The target was a membrane-bound lysozyme inhibitor of c-type lysozyme from Rhizobiaceae.

Target sequence: MSRTKNGMPALAGAVFLMSLTPAFAEDKTGVIYRCDDGKGVTASFLTASNEVLLTTDGQSFRLPQGLSGSGARYTDGSVLFWIKGNDAQLEAPGRSTSCHVQ

Starting antibody Fv, numbered sequentially along each chain: VH: QVQLVQSGAEVKKPGASVKVSCKASGYTFTSYLINWMRQAPGQGLEWMGWIDTKYGDTTYADKFQGRVTFTLDTSISTAYMELSRLRSDDTAVYYCAREGGGGDTVAGFDIWGQGTLVTVSS VL: DVVMTQSPLSLPVTLGQPASISCRSSQSLESSDGENLLHWYLQKPGQSPQLLIYEASNRFSGVPDRFSGSGSGTDFTLKISRVEAEDVGVYYCMQEGFKTYTFGQGTKLEIK

Here is the predicted structure of the unmutated complex.
């Protein structure tokens, strides 16, 4: 009932009051995931461009959102970050792990 | 009104390739995934993979990796499935289906094409 | 790999009587949000499959109330409260994974 179709993490949202000027798209920044491989992922969701910025294992990735049947799927063809509710899958060369919102 | 219409039946020899088309109408083609399935005579449904109609990314079932290719022509709202190096056990009805998630609350495959019989025989 | 097992594989039913089809998965299909990523389809004779139930228990638009889905985790059930002649066909469950999908073997429902 309360789950979003785009699969963004269910967070207690801050309410942003929009002025009468043209509004910027709101981003969700600094969402922290703990992964089963013992590493963390910090994700910032860029709603204006439908992208995610990931920082993990000393690396950063900018991934556009693709289509998905459920959740939000972000990929650049070599790195995949797919979110379904509070769960995520991260895949990259040499790395495949499940992650959960901390 | 919302529909997927597939190309007609095909008869192929072993070793050949087949390309099945799936034309969408009545909705925004680039807002929904297209999945491909097949069904051998008297058998169940088998999922083959999907294509992202917006960006062209694909996922193939392991069984078909290396033999199947999904492509698009978005100017005519059409998806294609090409299966190469055909064998007699590739004889099946092939289906395309769209997958919900383009802003809808529905999941699963809500619209299916009519199916395309591909017969592989010498 | 997720294995999906349906039972029974053949289901003869008297018109007007209830029917029940089981679908079991080798792994839990429940997400951390509590959603069960399992869908049900009906393929009537000579037709393409059609969606009946999505996410275990939600009826797709136009599907009669006599169809209901239930279950969670690894065990799911499709029920038809009173079978009608147009319900004849093969019923498939399908699990939705992160990247891939798997169909059950199908259950053929026939009027006896």
């Amino acid at each position: 009932m309360s789950r979003t179709k785009n699969g963004m993490p269910a967070l207690a949202g801050a309410v942003f009051l929009m002025s009468l000027t043209p509004a910027f798209a709101e981003d969700k920044t600094g969402v922290i995931y703990r992964c089963d491989d013992g590493k963390g992922v910090t994700a910032s969701f860029l709603t204006a461009s439908n992208e995610v910025l990931l920082t993990t294992d000393g690396q950063s990735f900018r991934l556009p959102q693709g289509l998905s049947g459920s959740g939000a799927r972000y990929t650049d063809g070599s790195v995949l970050f797919w979110i379904k509710g509070n769960d995520a899958q991260l895949e990259a060369p040499g790395r495949s792990t499940s992650c959960h919102v901390q | 009104q919302v529909q997927l219409v597939q190309s007609g039946a095909e008869v192929k020899k072993p070793g050949a390739s087949v390309k099945v088309s799936c034309k969408a109408s009545g909705y925004t083609f680039t807002s929904y995934l297209i999945n491909w399935m097949r069904q051998a005579p008297g058998q169940g449904l088998e999922w083959m993979g999907w294509i992202d109609t917006k960006y062209g990314d694909t996922t193939y079932a392991d069984k078909f990796q290396g033999r199947v290719t999904f492509t698009l022509d978005t100017s005519i709202s059409t998806a294609y499935m090409e299966l190469s190096r055909l064998r007699s056990d590739d004889t099946a009805v092939y289906y395309c289906a769209r997958e919900g998630g383009g802003g809808d609350t529905v999941a699963g495959f809500d619209i299916w094409g009519q199916g395309t019989l591909v017969t592989v025989s010498s | 790999d997720v294995v999906m097992t349906q039972s029974p594989l053949s289901l003869p039913v008297t018109l007007g009587q209830p029917a029940s089809i089981s679908c079991r998965s080798s792994q839990s299909l429940e997400s951390s949000d509590g959603e069960n990523l399992l869908h049900w389809y009906l393929q009537k004779p000579g037709q393409s499959p059609q969606l009946l139930i999505y996410e275990a228990s939600n009826r797709f638009s136009g599907v009669p109330d006599r169809f209901s889905g239930s279950g969670s985790g690894t065990d799911f059930t499709l029920k038809i409260s009173r079978v009608e002649a147009e319900d004849v066909g093969v019923y498939y469950c399908m699990q939705e994974g992160f990247k891939t999908y798997t169909f059950g073997q199908g259950t053929k429902l026939e009027i006896k």

All structures were computer-generated, and all effects on binding were predicted from them rather than measured.

## Step 1: heavy S31I

Heavy S31, in CDR-H1, only grazed target L67. The reading on S31I was that it probably made no real difference to predicted affinity, and the starting design remained the parent. Isoleucine made the same marginal contact, suggesting that this position lay too far out to benefit from a hydrophobic side chain.

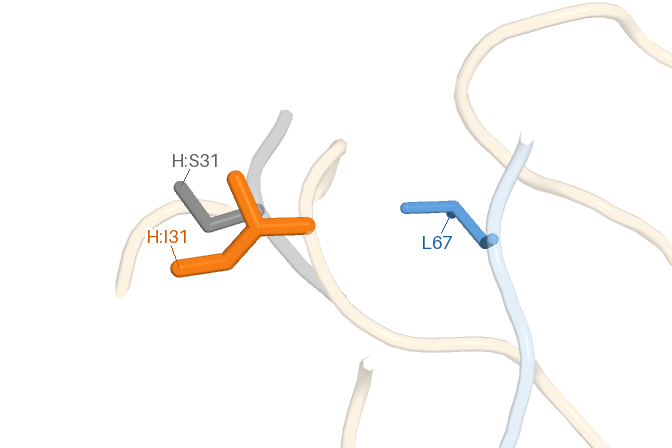
Heavy S31I beside target L67, with the old side chain gray, the new one orange and target residues blue. The close-ups each come from a single predicted structure, whose polar contacts are dashed; only those that persist from model to model count as bonds in the text.

## Step 2: heavy D52E + light Y101L

Heavy D52, in CDR-H2, lay against target L67, hydrogen-bonded to its backbone and formed a salt bridge with target R73. Light Y101, in CDR-L3, brushed target G69. When both changes were applied, predicted binding stayed about flat, and neither was kept.

Heavy E52 retained only the backbone hydrogen bond, and light L101 had no stable contact. The pose shifted, drawing light F98 away from target W82, K84 and D87. The interface apparently accommodated the pair by rearranging.

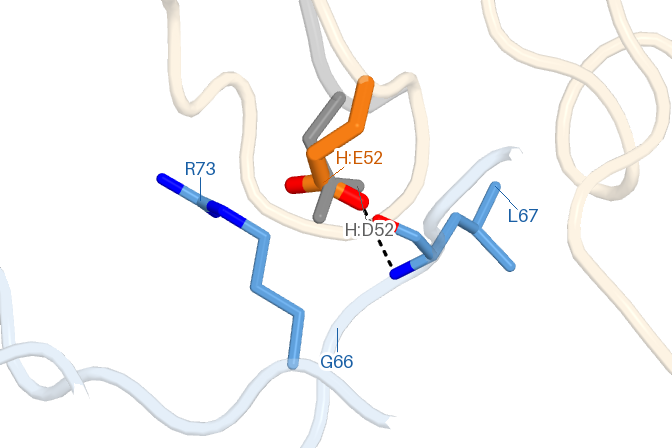
Heavy D52E with target G66, L67 and R73.

## Step 3: light E96D

Light E96, in CDR-L3, formed a hydrogen bond with target S70 and a salt bridge with target K84. Compared with the parent, E96D produced far looser predicted binding and was rejected. No reliable pose emerged. Since aspartate keeps the charge but is one methylene shorter, insufficient reach was a plausible cause.

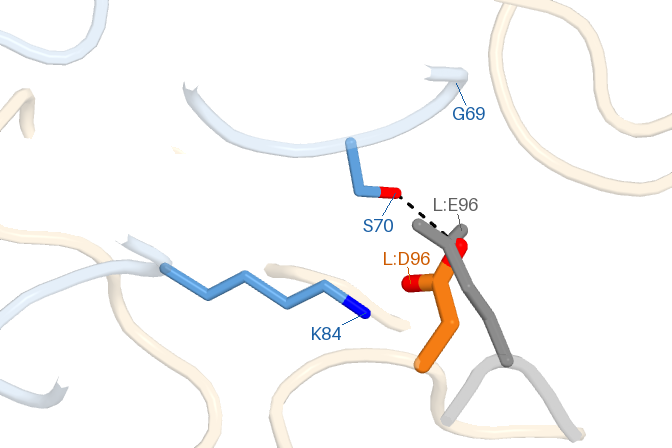
Light E96D with target G69, S70 and K84.

## Step 4: light L37D + light E55D

Light L37, in CDR-L1, scarcely reached target R3, while light E55, in CDR-L2, formed a salt bridge with it. Under the two changes, predicted affinity moved upward, and this variant became the parent.

Both aspartates formed salt bridges with target R3. An arginine can engage more than one carboxylate, so replacing a leucine with a second acid probably suited this site, although neither change was tested alone.

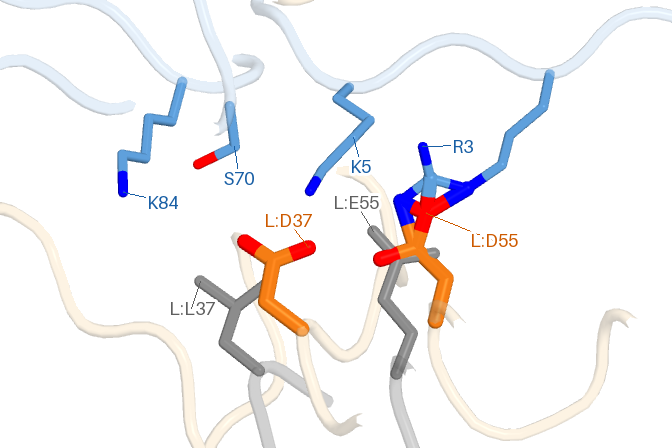
Light L37D + light E55D with target R3, K5, S70 and K84.

## Step 5: heavy D52Y + light Y54Q

Heavy D52 engaged target L67 and R73, whereas light Y54, in the framework, had no persistent target contact. Carrying both changes, the antibody was predicted to be a far weaker binder than the parent, and the pair was dropped.

The complex could not be modelled with confidence. A bulky, neutral ring may have fitted poorly where the small acid had been, but an indirect effect of the framework change could not be excluded.

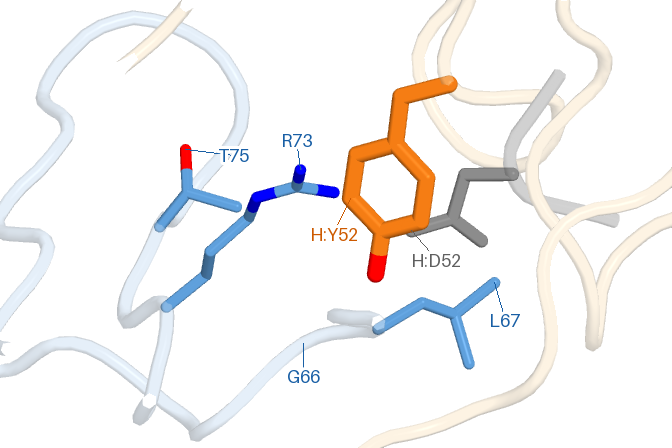
Heavy D52Y with target G66, L67, R73 and T75.

## Step 6: heavy E99D

Heavy E99, in CDR-H3, rested against target G69. The prediction for E99D read as a probable gain in affinity, and the change was carried forward.

The aspartate only skimmed target G69, and light S32 lost a hydrogen bond to the backbone of target N86. The contacts did not explain the gain, though a shorter acid might have eased crowding against the target loop.

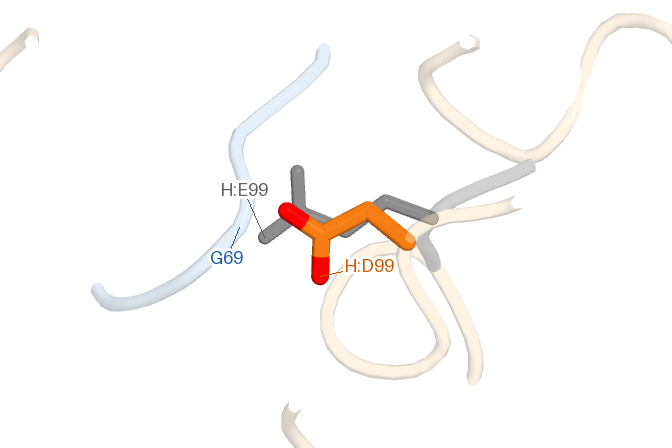
Heavy E99D beside target G69.

## Step 7: light D33T + light K99W

Light D33, in CDR-L1, touched target G85 and hydrogen-bonded to the backbone and side chain of target N86. Light K99, in CDR-L3, lay across target L80 and W82 and formed a salt bridge with target E91. With both changes applied, predicted binding went down, and the parent was retained.

Threonine made only glancing contacts. Tryptophan covered target L80, W82, Q89 and E91 but could not supply a salt bridge. The added packing apparently failed to repay the polar interactions lost across the two sites.

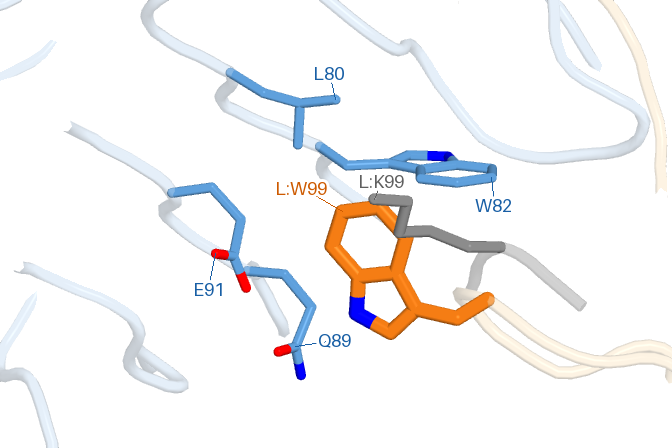
Light K99W with target L80, W82, Q89 and E91.

## Step 8: heavy G102Y

Heavy G102, in CDR-H3, made faint contact with target S68. Relative to the parent, G102Y gave looser computed binding and was discarded.

The tyrosine merely brushed target N6 and G7, although light S32 regained its bond to target N86 and light E96 met target G69. These contacts left the loss unexplained; the loop may have depended on the small size or flexibility of glycine.

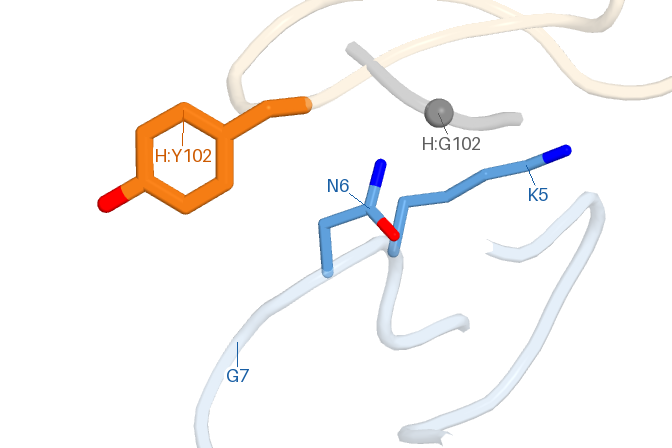
Heavy G102Y with target K5, N6 and G7, the old binder superposed on the new pose.

## Step 9: light H39V

Light H39, in CDR-L1, had no lasting contact with the target. Under H39V, modelled affinity moved downward, so histidine stayed.

Valine also lacked a stable contact, but its surroundings changed. Light D37 and E96 gained interactions with target K84, while light E96 lost a hydrogen bond to target S70 and light K99 left target W82. The position probably acted indirectly, by supporting residues that did touch the target.

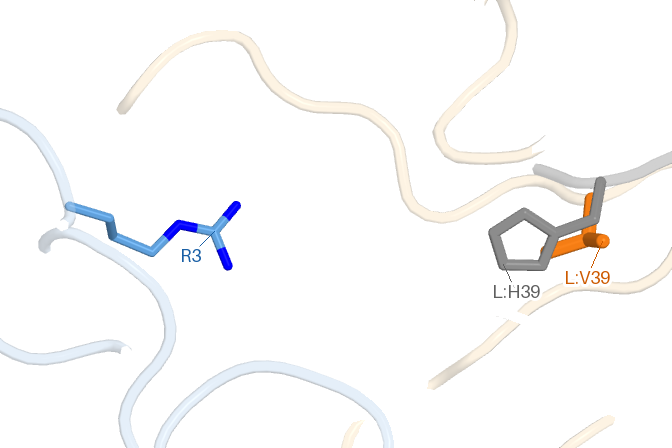
Light H39V with target R3.

## Step 10: heavy Y55M

Heavy Y55, in CDR-H2, sat against target G66. Carrying Y55M, the antibody was expected to bind more strongly than the parent, which it replaced.

Methionine kept that contact and also reached target T75. Heavy K54 gained a hydrogen bond to the backbone of target Q65, and light E35 met target M1. A flexible side chain may have followed this surface more closely than the rigid ring.

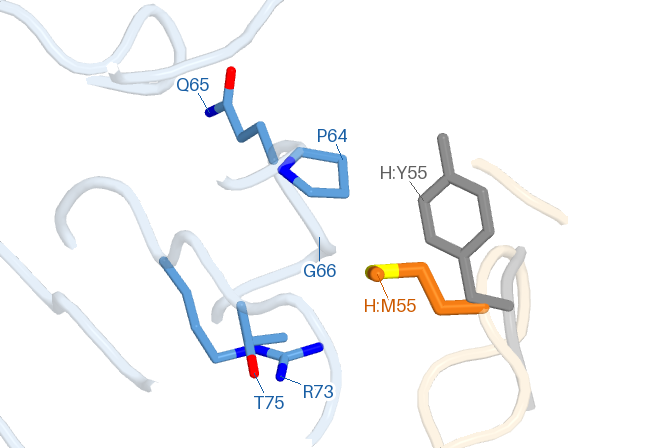
Heavy Y55M with target P64, Q65, G66, R73 and T75.

## Step 11: heavy D52V

Heavy D52 still bridged target L67 and R73. The reading on D52V was a large probable loss in predicted affinity, and the change was rejected.

Valine preserved packing against target L67 but lost both the backbone hydrogen bond and the salt bridge; heavy K54 and M55 also lost contacts. Because the glutamate variant of step 2 had been tolerated without the salt bridge, the hydrogen bond or the negative charge itself seemed the more important feature.

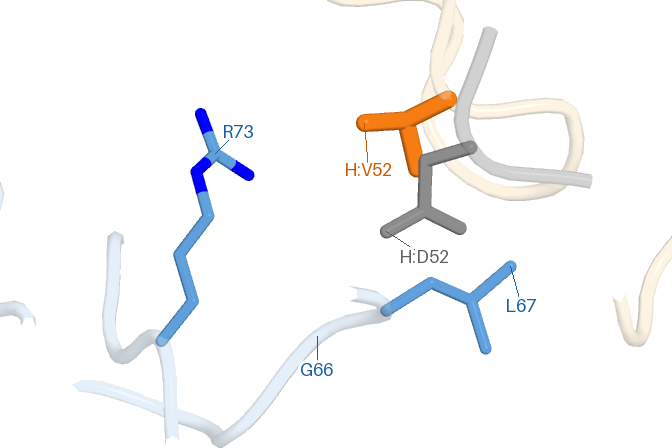
Heavy D52V with target G66, L67 and R73.

## Step 12: light E96D

In the current parent, light E96 formed salt bridges with target R3 and K84 and hydrogen bonds with target S70. When E96D was applied in this background, predicted binding went down, and glutamate was retained.

Aspartate made only a backbone hydrogen bond to target S70, and light F98 lost contact with target W82. The decline was smaller than in step 3 but again suggested that the acid needed its full length.

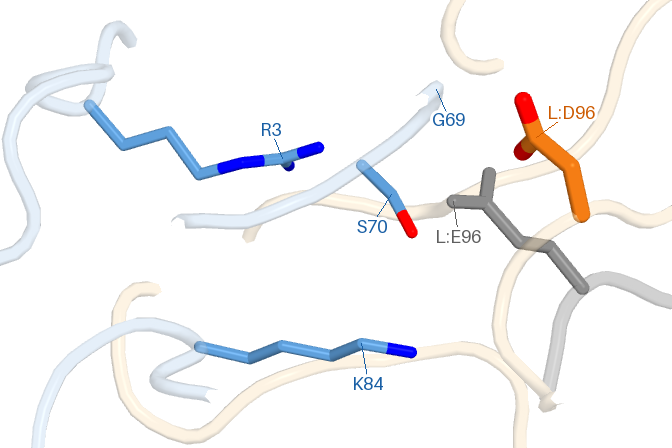
Light E96D with target R3, G69, S70 and K84.

## Step 13: heavy W50I + heavy G103Q

Heavy W50, in CDR-H2, pressed against target R73 and W82, and heavy G103, in CDR-H3, grazed target K5. Compared with the parent, the pair produced far looser predicted binding and was not kept.

Isoleucine had no stable contact, glutamine scarcely reached target R3, and light D55 lost its salt bridge to that arginine. Removing an indole, which suits both cationic and aromatic partners, was a likely cost, but disturbance of the glycine-rich loop could also have contributed.

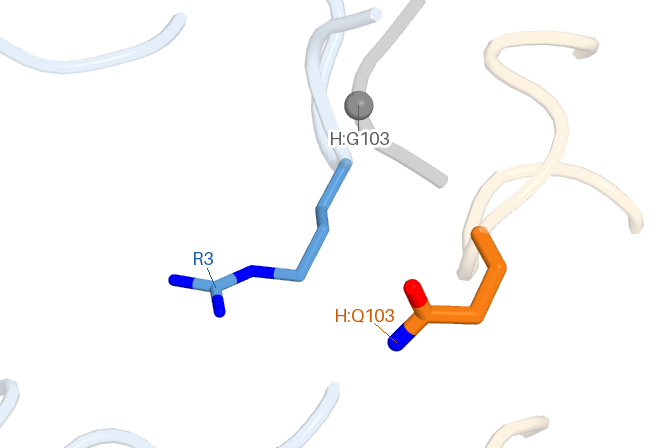
Heavy G103Q with target R3, the old binder superposed on the new pose.

## Step 14: heavy K54T

Heavy K54, in CDR-H2, hydrogen-bonded to the backbone of target Q65 and lay along target G66 and L67. Under K54T, predicted affinity hardly moved, and the parent stood.

Threonine only brushed target L67, and light D55 and E96 lost their salt bridges to target R3. Why these losses cost so little was not evident from the contacts.

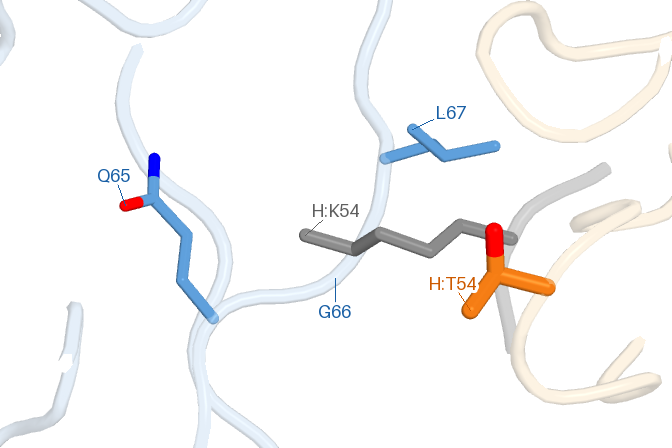
Heavy K54T with target Q65, G66 and L67.

## Step 15: light H39E

Light H39 now lay just within reach of target R3. Carrying H39E, the antibody was predicted to bind much like the parent, and the change was not adopted.

Glutamate made no stable contact, while light D37 switched its salt bridge from target R3 to K84, perhaps an even exchange. Together with step 9, this suggested that the position accepted a polar residue more readily than valine.

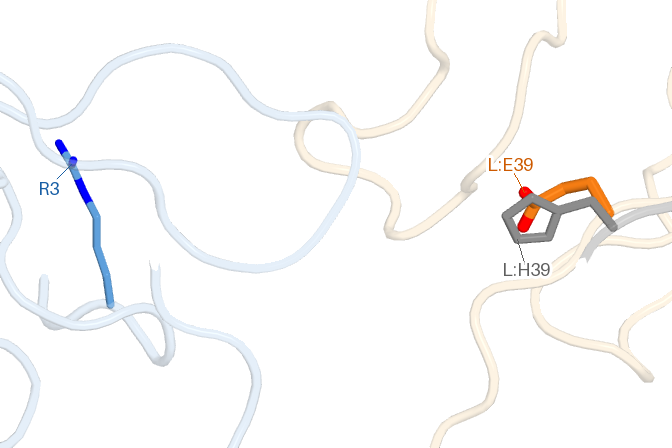
Light H39E with target R3.

## The final design

The best design was that of step 10, combining light L37D + light E55D + heavy E99D + heavy Y55M. Its predicted binding was far better than that of the starting design, and its interface was modelled with moderate confidence.

Final sequence: VH: QVQLVQSGAEVKKPGASVKVSCKASGYTFTSYLINWMRQAPGQGLEWMGWIDTKMGDTTYADKFQGRVTFTLDTSISTAYMELSRLRSDDTAVYYCARDGGGGDTVAGFDIWGQGTLVTVSS VL: DVVMTQSPLSLPVTLGQPASISCRSSQSLESSDGENDLHWYLQKPGQSPQLLIYDASNRFSGVPDRFSGSGSGTDFTLKISRVEAEDVGVYYCMQEGFKTYTFGQGTKLEIK

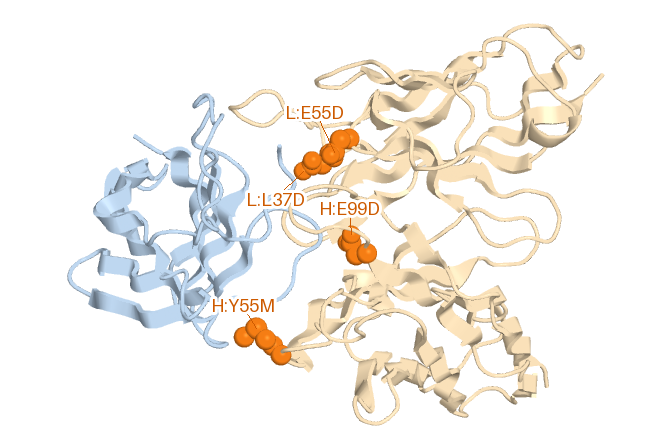
The final complex, with the target pale blue, the binder pale orange and side chains differing from the start as orange spheres.

The predictions favored acids of suitable length facing the target's basic residues: aspartates at light 37 and 55 for target R3, glutamate at light 96 for target R3 and K84, and an acid at heavy 52 near target R73 and the L67 backbone. Heavy D57, never varied, also paired with target R73. Heavy W50, light K99 and the untested light F98 supplied aromatic and aliphatic packing around target W82, with the lysine also meeting target E91. Methionine was preferred to tyrosine at heavy 55, and aspartate to glutamate at heavy 99.

Heavy 31 and 54 tolerated the replacements tried. The predictions disfavored shortening light E96, valine at heavy 52 or light 39, and tyrosine at heavy 102. On the weaker evidence of paired changes, they also favored leaving heavy W50, heavy G103, light D33 and light K99 in place.